The target is the N-terminal part of a bifunctional DNA primase/polymerase, with this sequence: MDTQVALNSAITDWLARAHPMPEHARAEWAVQGVALLPLGRQFAAVRIPGPLVHAALGSADEDVVAELLSLRLRGPVIHDHRSTGPTYYALIQWHAGLIWDRGETAPCLQGDTYLGVPHIDRREPPGTYWVTPPRYEGDLCRPQAVRDLIDAGCQQFSQADAPLPGPTRGGNRSRSLAGGAGSEEVTR

The starting binder is a nanobody, numbered sequentially along its chain: EVQLVESGGGLVQAGGSLRLSCAASGFTISNSYLYWYRQAPGKEREWVAAILGNGRILYADSVKGRFTISRDNSKNTVYLQMNSLKPEDTAVYYCNVLKKISAVYARSYWGQGTQVTVSS

All structures and effects on binding here are computed, and none has been tested by experiment.

What happens when the starting binder takes Leu52→Val in CDR2 and Val104→Pro in CDR3? By the model it becomes far less likely to bind, and no reliable pose emerges. Binder Leu52 only grazed the target, but Val104 lay against target Asp80 and Tyr89 and formed a backbone hydrogen bond with Gly116. Proline lacks a backbone NH and restricts the chain, so it may disrupt that pairing, though its effect is not isolated.

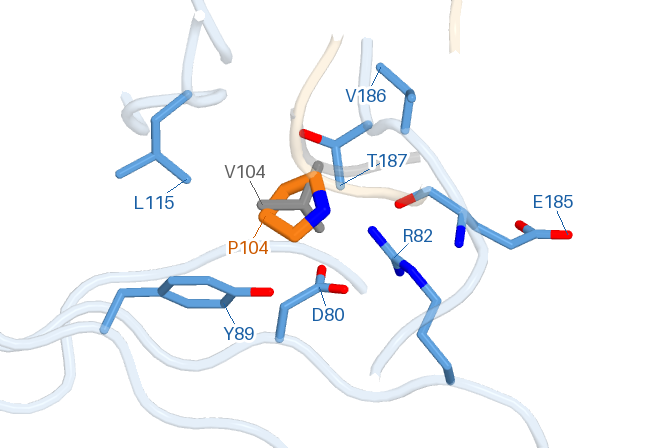
Val104→Pro near target Asp80, Tyr89 and Leu115, with the old side chain gray, the new one orange and target residues blue. Dashes in these pictures mark polar contacts in a single prediction; the text counts only contacts that most of the models share.

How does the starting binder fare with Arg56→Tyr in CDR2 and Val104→Lys? Predicted binding is much less likely, again without a dependable pose. Binder Arg56 was only skimming target Ala27 and Val31. Lysine keeps the backbone NH at 104, but its long, charged side chain may fit poorly where a compact hydrophobic one sat.

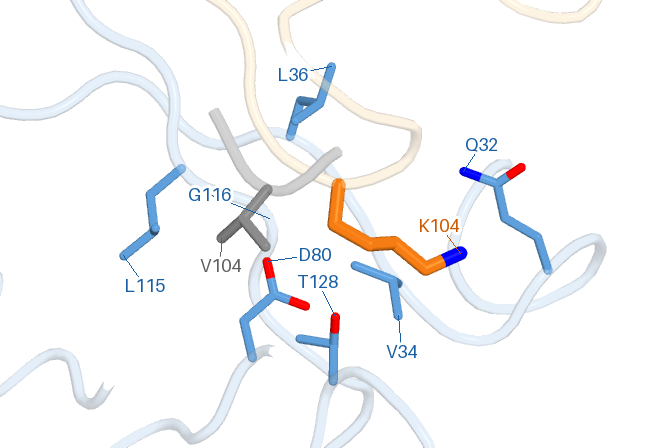
Val104→Lys with target Asp80, Leu115, Gly116 and Thr128.

What about Tyr33→Lys in CDR1 together with Tyr105→Met in CDR3? The model rates this pair far less likely to bind and cannot place it with confidence. Binder Tyr33 had hydrogen-bonded to target Glu28 and rested on Leu36, while Tyr105 covered Leu109, Thr113 and Leu115. Lysine could in principle pair with Glu28, but both substitutions trade a rigid ring for a flexible chain, and either could be responsible.

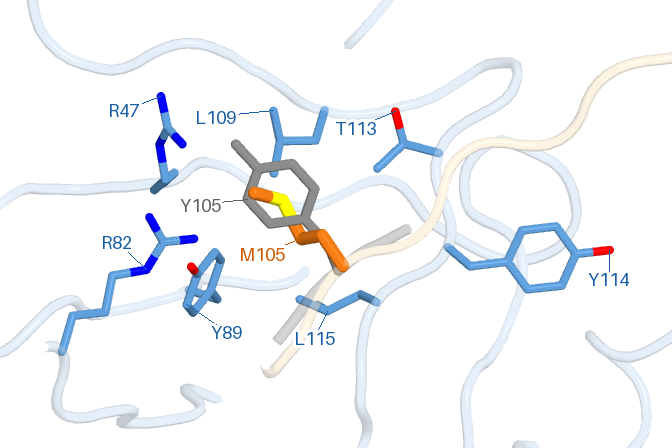
Tyr105→Met among target Tyr89, Leu109, Thr113 and Leu115.

Suppose Tyr33→Lys comes with Ala106→His in CDR3 instead? The modeled chance of binding again falls steeply, with no trustworthy pose. Binder Ala106 had paired its backbone with target Tyr114, and histidine may crowd that strand. A second large loss with Lys33 also casts suspicion on removing the tyrosine.

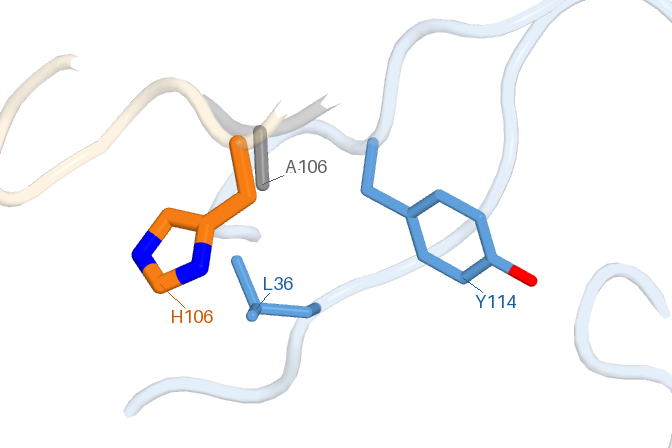
Ala106→His beside target Leu36 and Tyr114.

What follows from Tyr35→Trp in CDR1 and Leu98→Met in CDR3? This variant is far less likely to bind, by the model, which settles on no clear pose. Binder Tyr35 had leaned on target His24, and Leu98 on Tyr114. The bulkier tryptophan may not fit against the helix bearing His24, but this round cannot separate the substitutions.

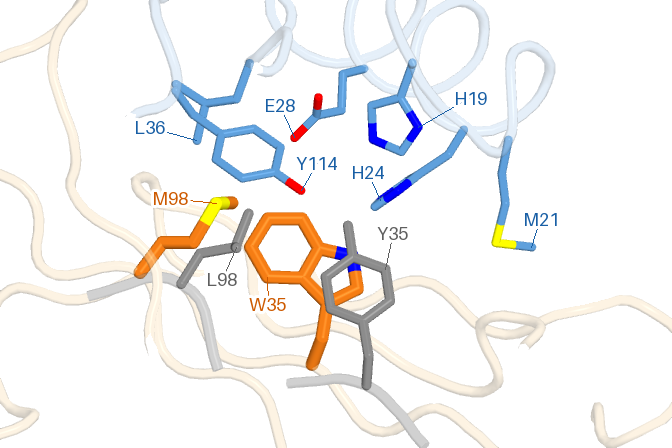
Tyr35→Trp and Leu98→Met with target Met21, His24, Glu28, Leu36 and Tyr114.

What do Ser102→Glu and Tyr105→Ile, both in CDR3, do to the starting binder? They make it more likely to bind, by the model, and this design becomes the running best. Binder Ser102 had no lasting contact, whereas glutamate forms salt bridges with target Arg47 and Arg82. Ile105 keeps Leu109, gives up Thr113 and Leu115, and reaches Tyr89, while binder Val104 picks up Thr128. Matching an acid to the arginines plausibly helps, although the isoleucine may share the credit.

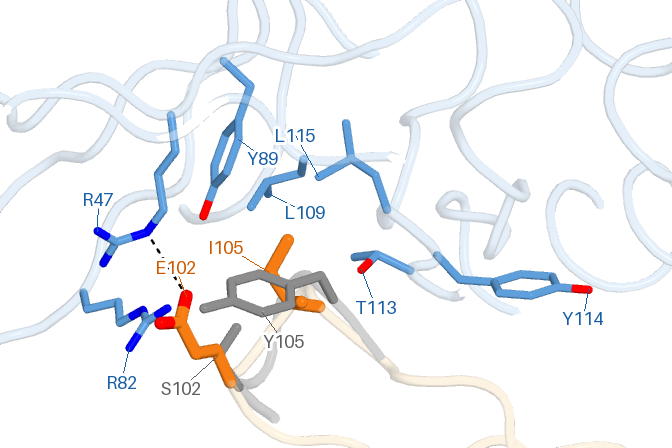
Ser102→Glu and Tyr105→Ile with target Arg47, Arg82, Tyr89 and Leu109.

With Glu102 and Ile105 in place, what comes of Leu98→Met and Arg107→Lys in CDR3? The model finds binding far less likely, so the running best stands. Binder Met98 adds target Leu36 to its Tyr114 contact. Lys107 forms a salt bridge with Asp112, where arginine had lain against Asp112 and hydrogen-bonded to Thr113. Binder Val104 gains Leu115 and Leu58 loses His24. These modest exchanges do not explain so large a drop.

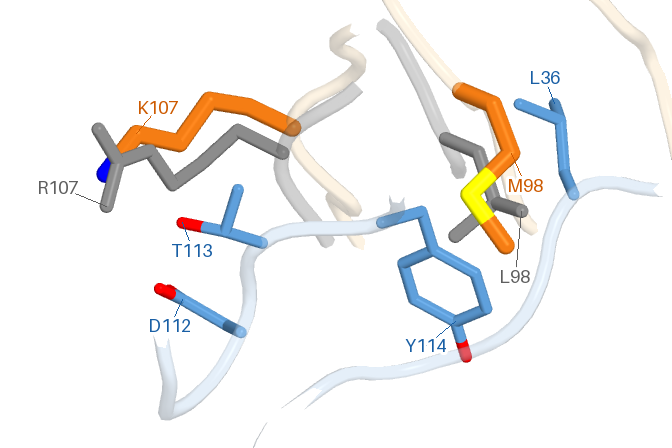
Arg107→Lys and Leu98→Met with target Leu36, Asp112, Thr113 and Tyr114.

How does the running best respond to Leu98→Phe and Ala103→Gly in CDR3? Its predicted likelihood of binding drops sharply. Binder Phe98 touches target Leu36 as well as Tyr114, and glycine, like alanine, only brushes Asp80 and Arg82. The contacts show no evident damage, though the ring could strain the fit or glycine could loosen the loop.

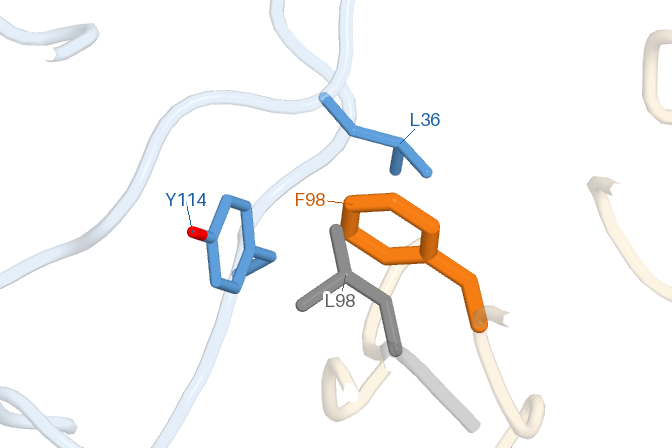
Leu98→Phe next to target Leu36 and Tyr114.

What is the effect of Leu58→Phe in CDR2 with Leu98→Met? The pair is less likely to bind than the running best, by the model. Binder Phe58 keeps target His24 and adds Ala27, and Met98 again reaches Leu36, but binder Tyr35 loses His24. The larger ring may gain its contact at a neighbor's expense.

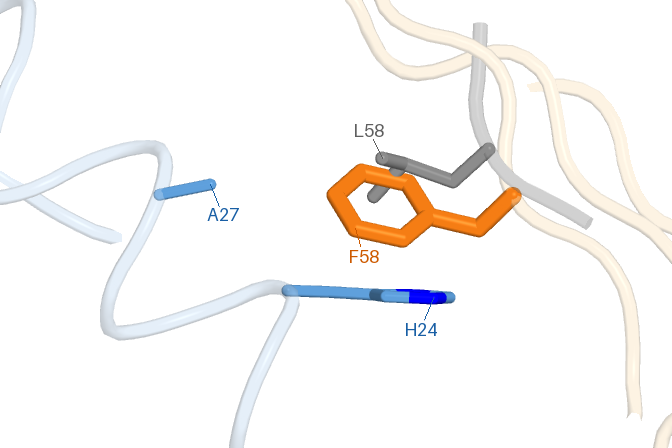
Leu58→Phe against target His24 and Ala27.

Where do Val104→Ile and Arg107→Lys lead? They give a design that the model considers more likely to bind, and both are carried forward. Binder Ile104 preserves the backbone bond to target Gly116 and the contacts with Asp80, Tyr89 and Thr128, and now also presses against Leu115 and Gly116. Lys107 simply rests on Thr113, without arginine's hydrogen bond or Asp112 contact. Since Lys107 also appeared in a large loss, fuller packing by isoleucine is the more plausible cause, though unproven.

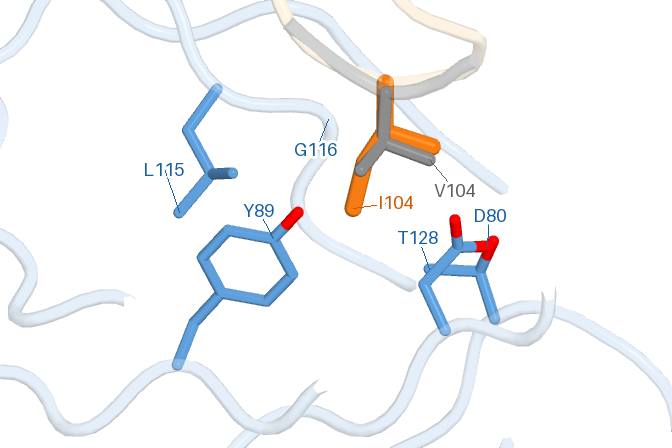
Val104→Ile surrounded by target Asp80, Tyr89, Leu115, Gly116 and Thr128.

Starting from this running best, what do Leu58→Ile and Leu98→Met bring? Binding becomes less likely in the model. Binder position 58 moves from target His24 to Ala27 and Val31, and Met98 adds Leu36. Binder Tyr33 lets go of Glu28 and Trp47 of Met21, while Tyr35 hydrogen-bonds to Glu28 and framework Tyr37 engages Met21 and His24. The binder seems to shift along the helix, with gains and losses that leave the cause unclear.

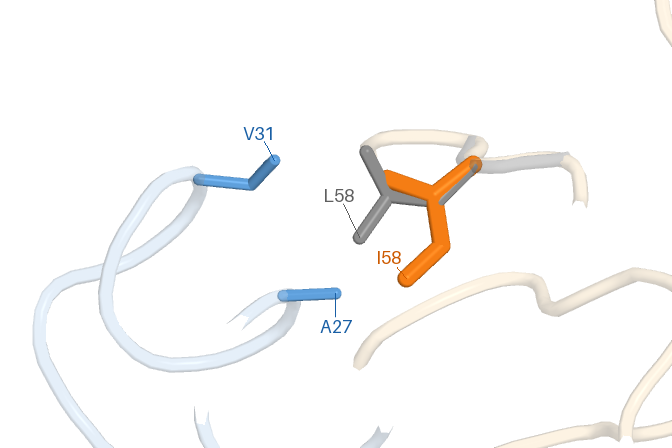
Leu58→Ile with target Ala27 and Val31, the old binder laid onto the new pose.

What about Leu98→Ile and Lys100→Gly in CDR3? By the model, binding is about as likely as before, and the running best is retained. Binder Ile98 meets target Tyr114 as leucine did, and neither residue at 100 holds a contact. Binder Tyr35 gains a hydrogen bond to His24 and Ala106 touches Leu36, with no net benefit. The lysine at 100 appears dispensable.

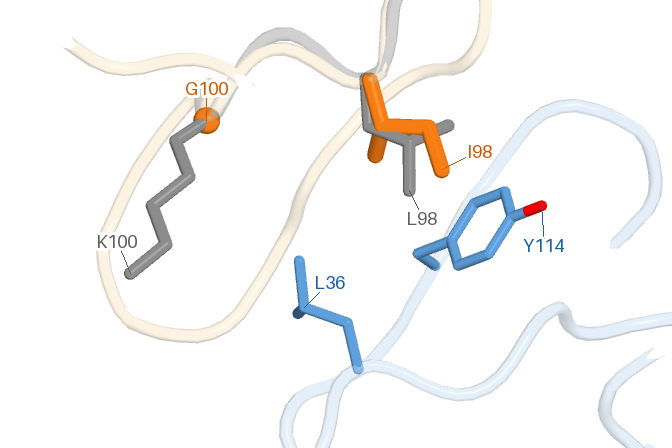
Leu98→Ile and Lys100→Gly near target Leu36 and Tyr114.

How do Glu102→Tyr and Ala106→Leu change the picture? The model judges the result less likely to bind. Binder Tyr102 gives up the salt bridges to target Arg47 and Arg82 and only grazes the nearby surface. Leu106 keeps the backbone bond to Tyr114 and adds Leu36, while binder Leu58 loses His24. The missing charge is the likeliest cause, consistent with the gain when glutamate arrived.

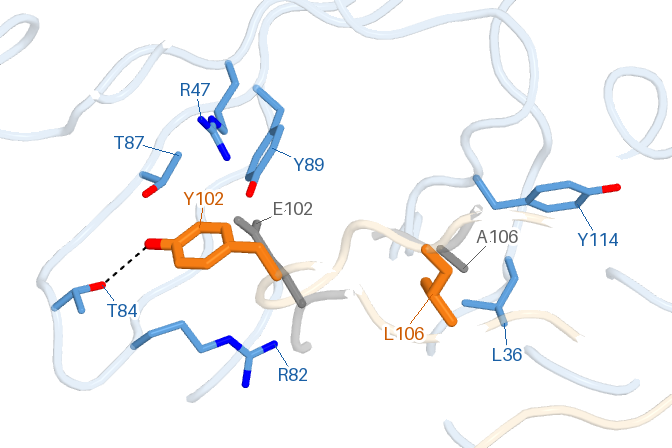
Ala106→Leu and Glu102→Tyr with target Leu36, Arg47, Arg82 and Tyr114.

What results from Tyr35→Phe and Leu58→Pro? The design is far less likely to bind, by the model. Both original binder residues lay against target His24, but Phe35 touches Met21 instead and Pro58 makes no stable contact. Binder Ser108 also loses its packing against Asp112. The grip on the helix appears weakened, and proline may additionally distort the binder's own strand.

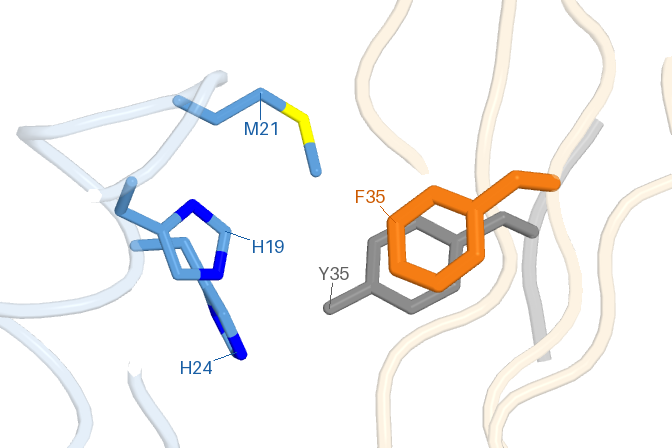
Tyr35→Phe near target His19, Met21 and His24.

What do Lys100→Phe and Lys107→His do together? They leave the predicted chance of binding essentially unchanged, and neither is kept. Binder Phe100 reaches target Leu36, which lysine did not, and His107 rests on Thr113 as lysine did. Binder Ser108 loses its packing against Asp112. The new hydrophobic contact may be worth little here, or may be offset.

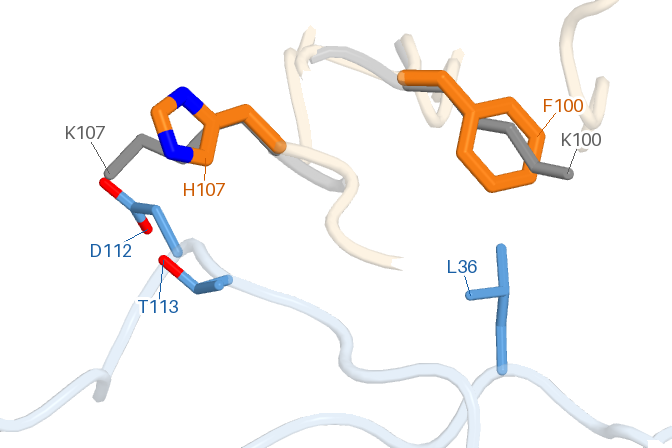
Lys107→His and Lys100→Phe with target Leu36, Asp112 and Thr113.

And if Lys100→Phe is paired with Leu98→Met? This design is more likely to bind, by the model, and takes over as the running best. Binder Met98 and Phe100 both meet target Leu36, and Met98 retains Tyr114. Binder Tyr33 switches from Glu28 to hydrogen-bond and pack with Gln32, Tyr35 bonds to Glu28, and Trp47 leaves Met21. Met98 had appeared only in losing pairs and Phe100 in a neutral one, so the benefit may depend on their enclosing Leu36 together.

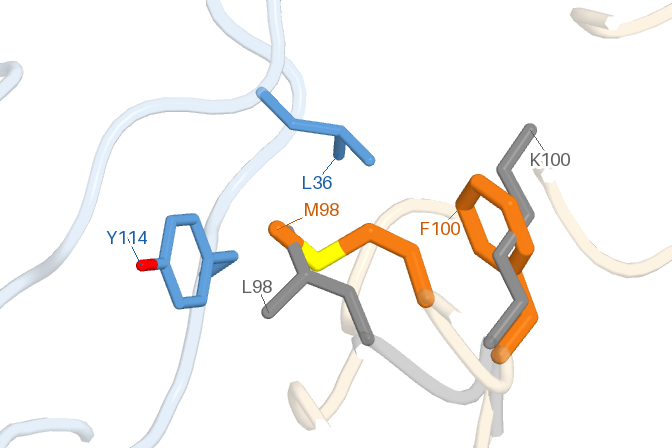
Leu98→Met and Lys100→Phe with target Leu36 and Tyr114.

From there, what is the result of Arg56→Asp and Phe100→Leu? The model makes binding less likely, so the running best stays. Binder Asp56 still touches target Val31 but loses arginine's hydrogen bond to its backbone, as expected when a donor is replaced by an acceptor. The smaller Leu100 no longer holds Leu36, and binder Ala103 loses Arg82. Either substitution could account for the decline.

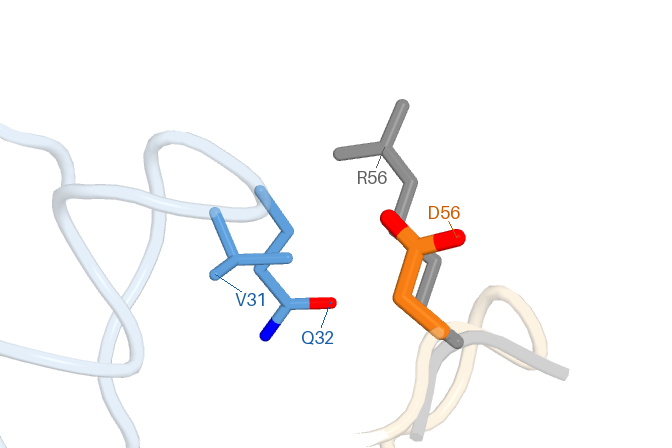
Arg56→Asp beside target Val31 and Gln32.

The best design overall carries Leu98→Met, Lys100→Phe, Ser102→Glu, Val104→Ile, Tyr105→Ile and Arg107→Lys, all in CDR3. It has a confidently modeled interface and is predicted to be far more likely to bind than the starting nanobody.

Its sequence is: EVQLVESGGGLVQAGGSLRLSCAASGFTISNSYLYWYRQAPGKEREWVAAILGNGRILYADSVKGRFTISRDNSKNTVYLQMNSLKPEDTAVYYCNVMKFIEAIIAKSYWGQGTQVTVSS

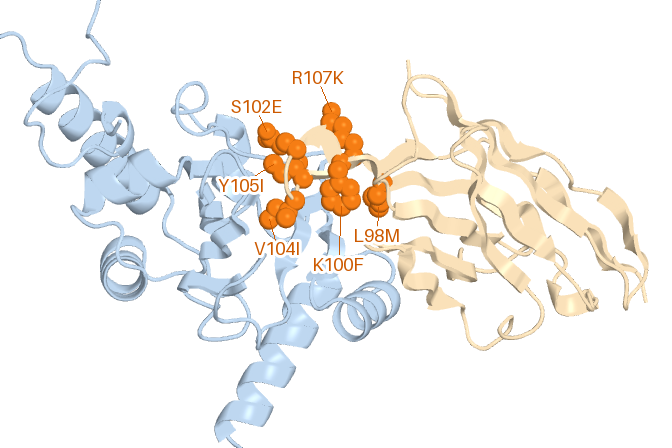
The whole final complex, with the target pale blue, the binder pale orange and side chains that differ from the start as orange spheres.

The predictions favor a CDR3 that pairs its backbone with the target's strand, binder 104 with Gly116 and binder 106 with Tyr114. Around that pairing they favor branched hydrophobic residues at 104 and 105 against target Tyr89 and its neighbors, an acid at 102 facing Arg47, and methionine at 98 together with phenylalanine at 100 over Leu36. Position 107 appears to need no salt bridge. Against the target's helix, they favor keeping binder Tyr33 and Tyr35, whose rings pack while their hydroxyls can bond to Gln32 and Glu28, along with Arg56 at Val31 and Leu58 at Ala27 and Val31. Framework Tyr37 and Trp47 complete the contact with target His24.

The predictions disfavor designs with proline or lysine at binder 104, lysine at 33, larger residues than alanine at 106, no acid at 102, or replacements at 35, 56 and 58. Every substitution was tried in a pair, so these are tendencies, and an added contact counts only if the rest of the interface accommodates it.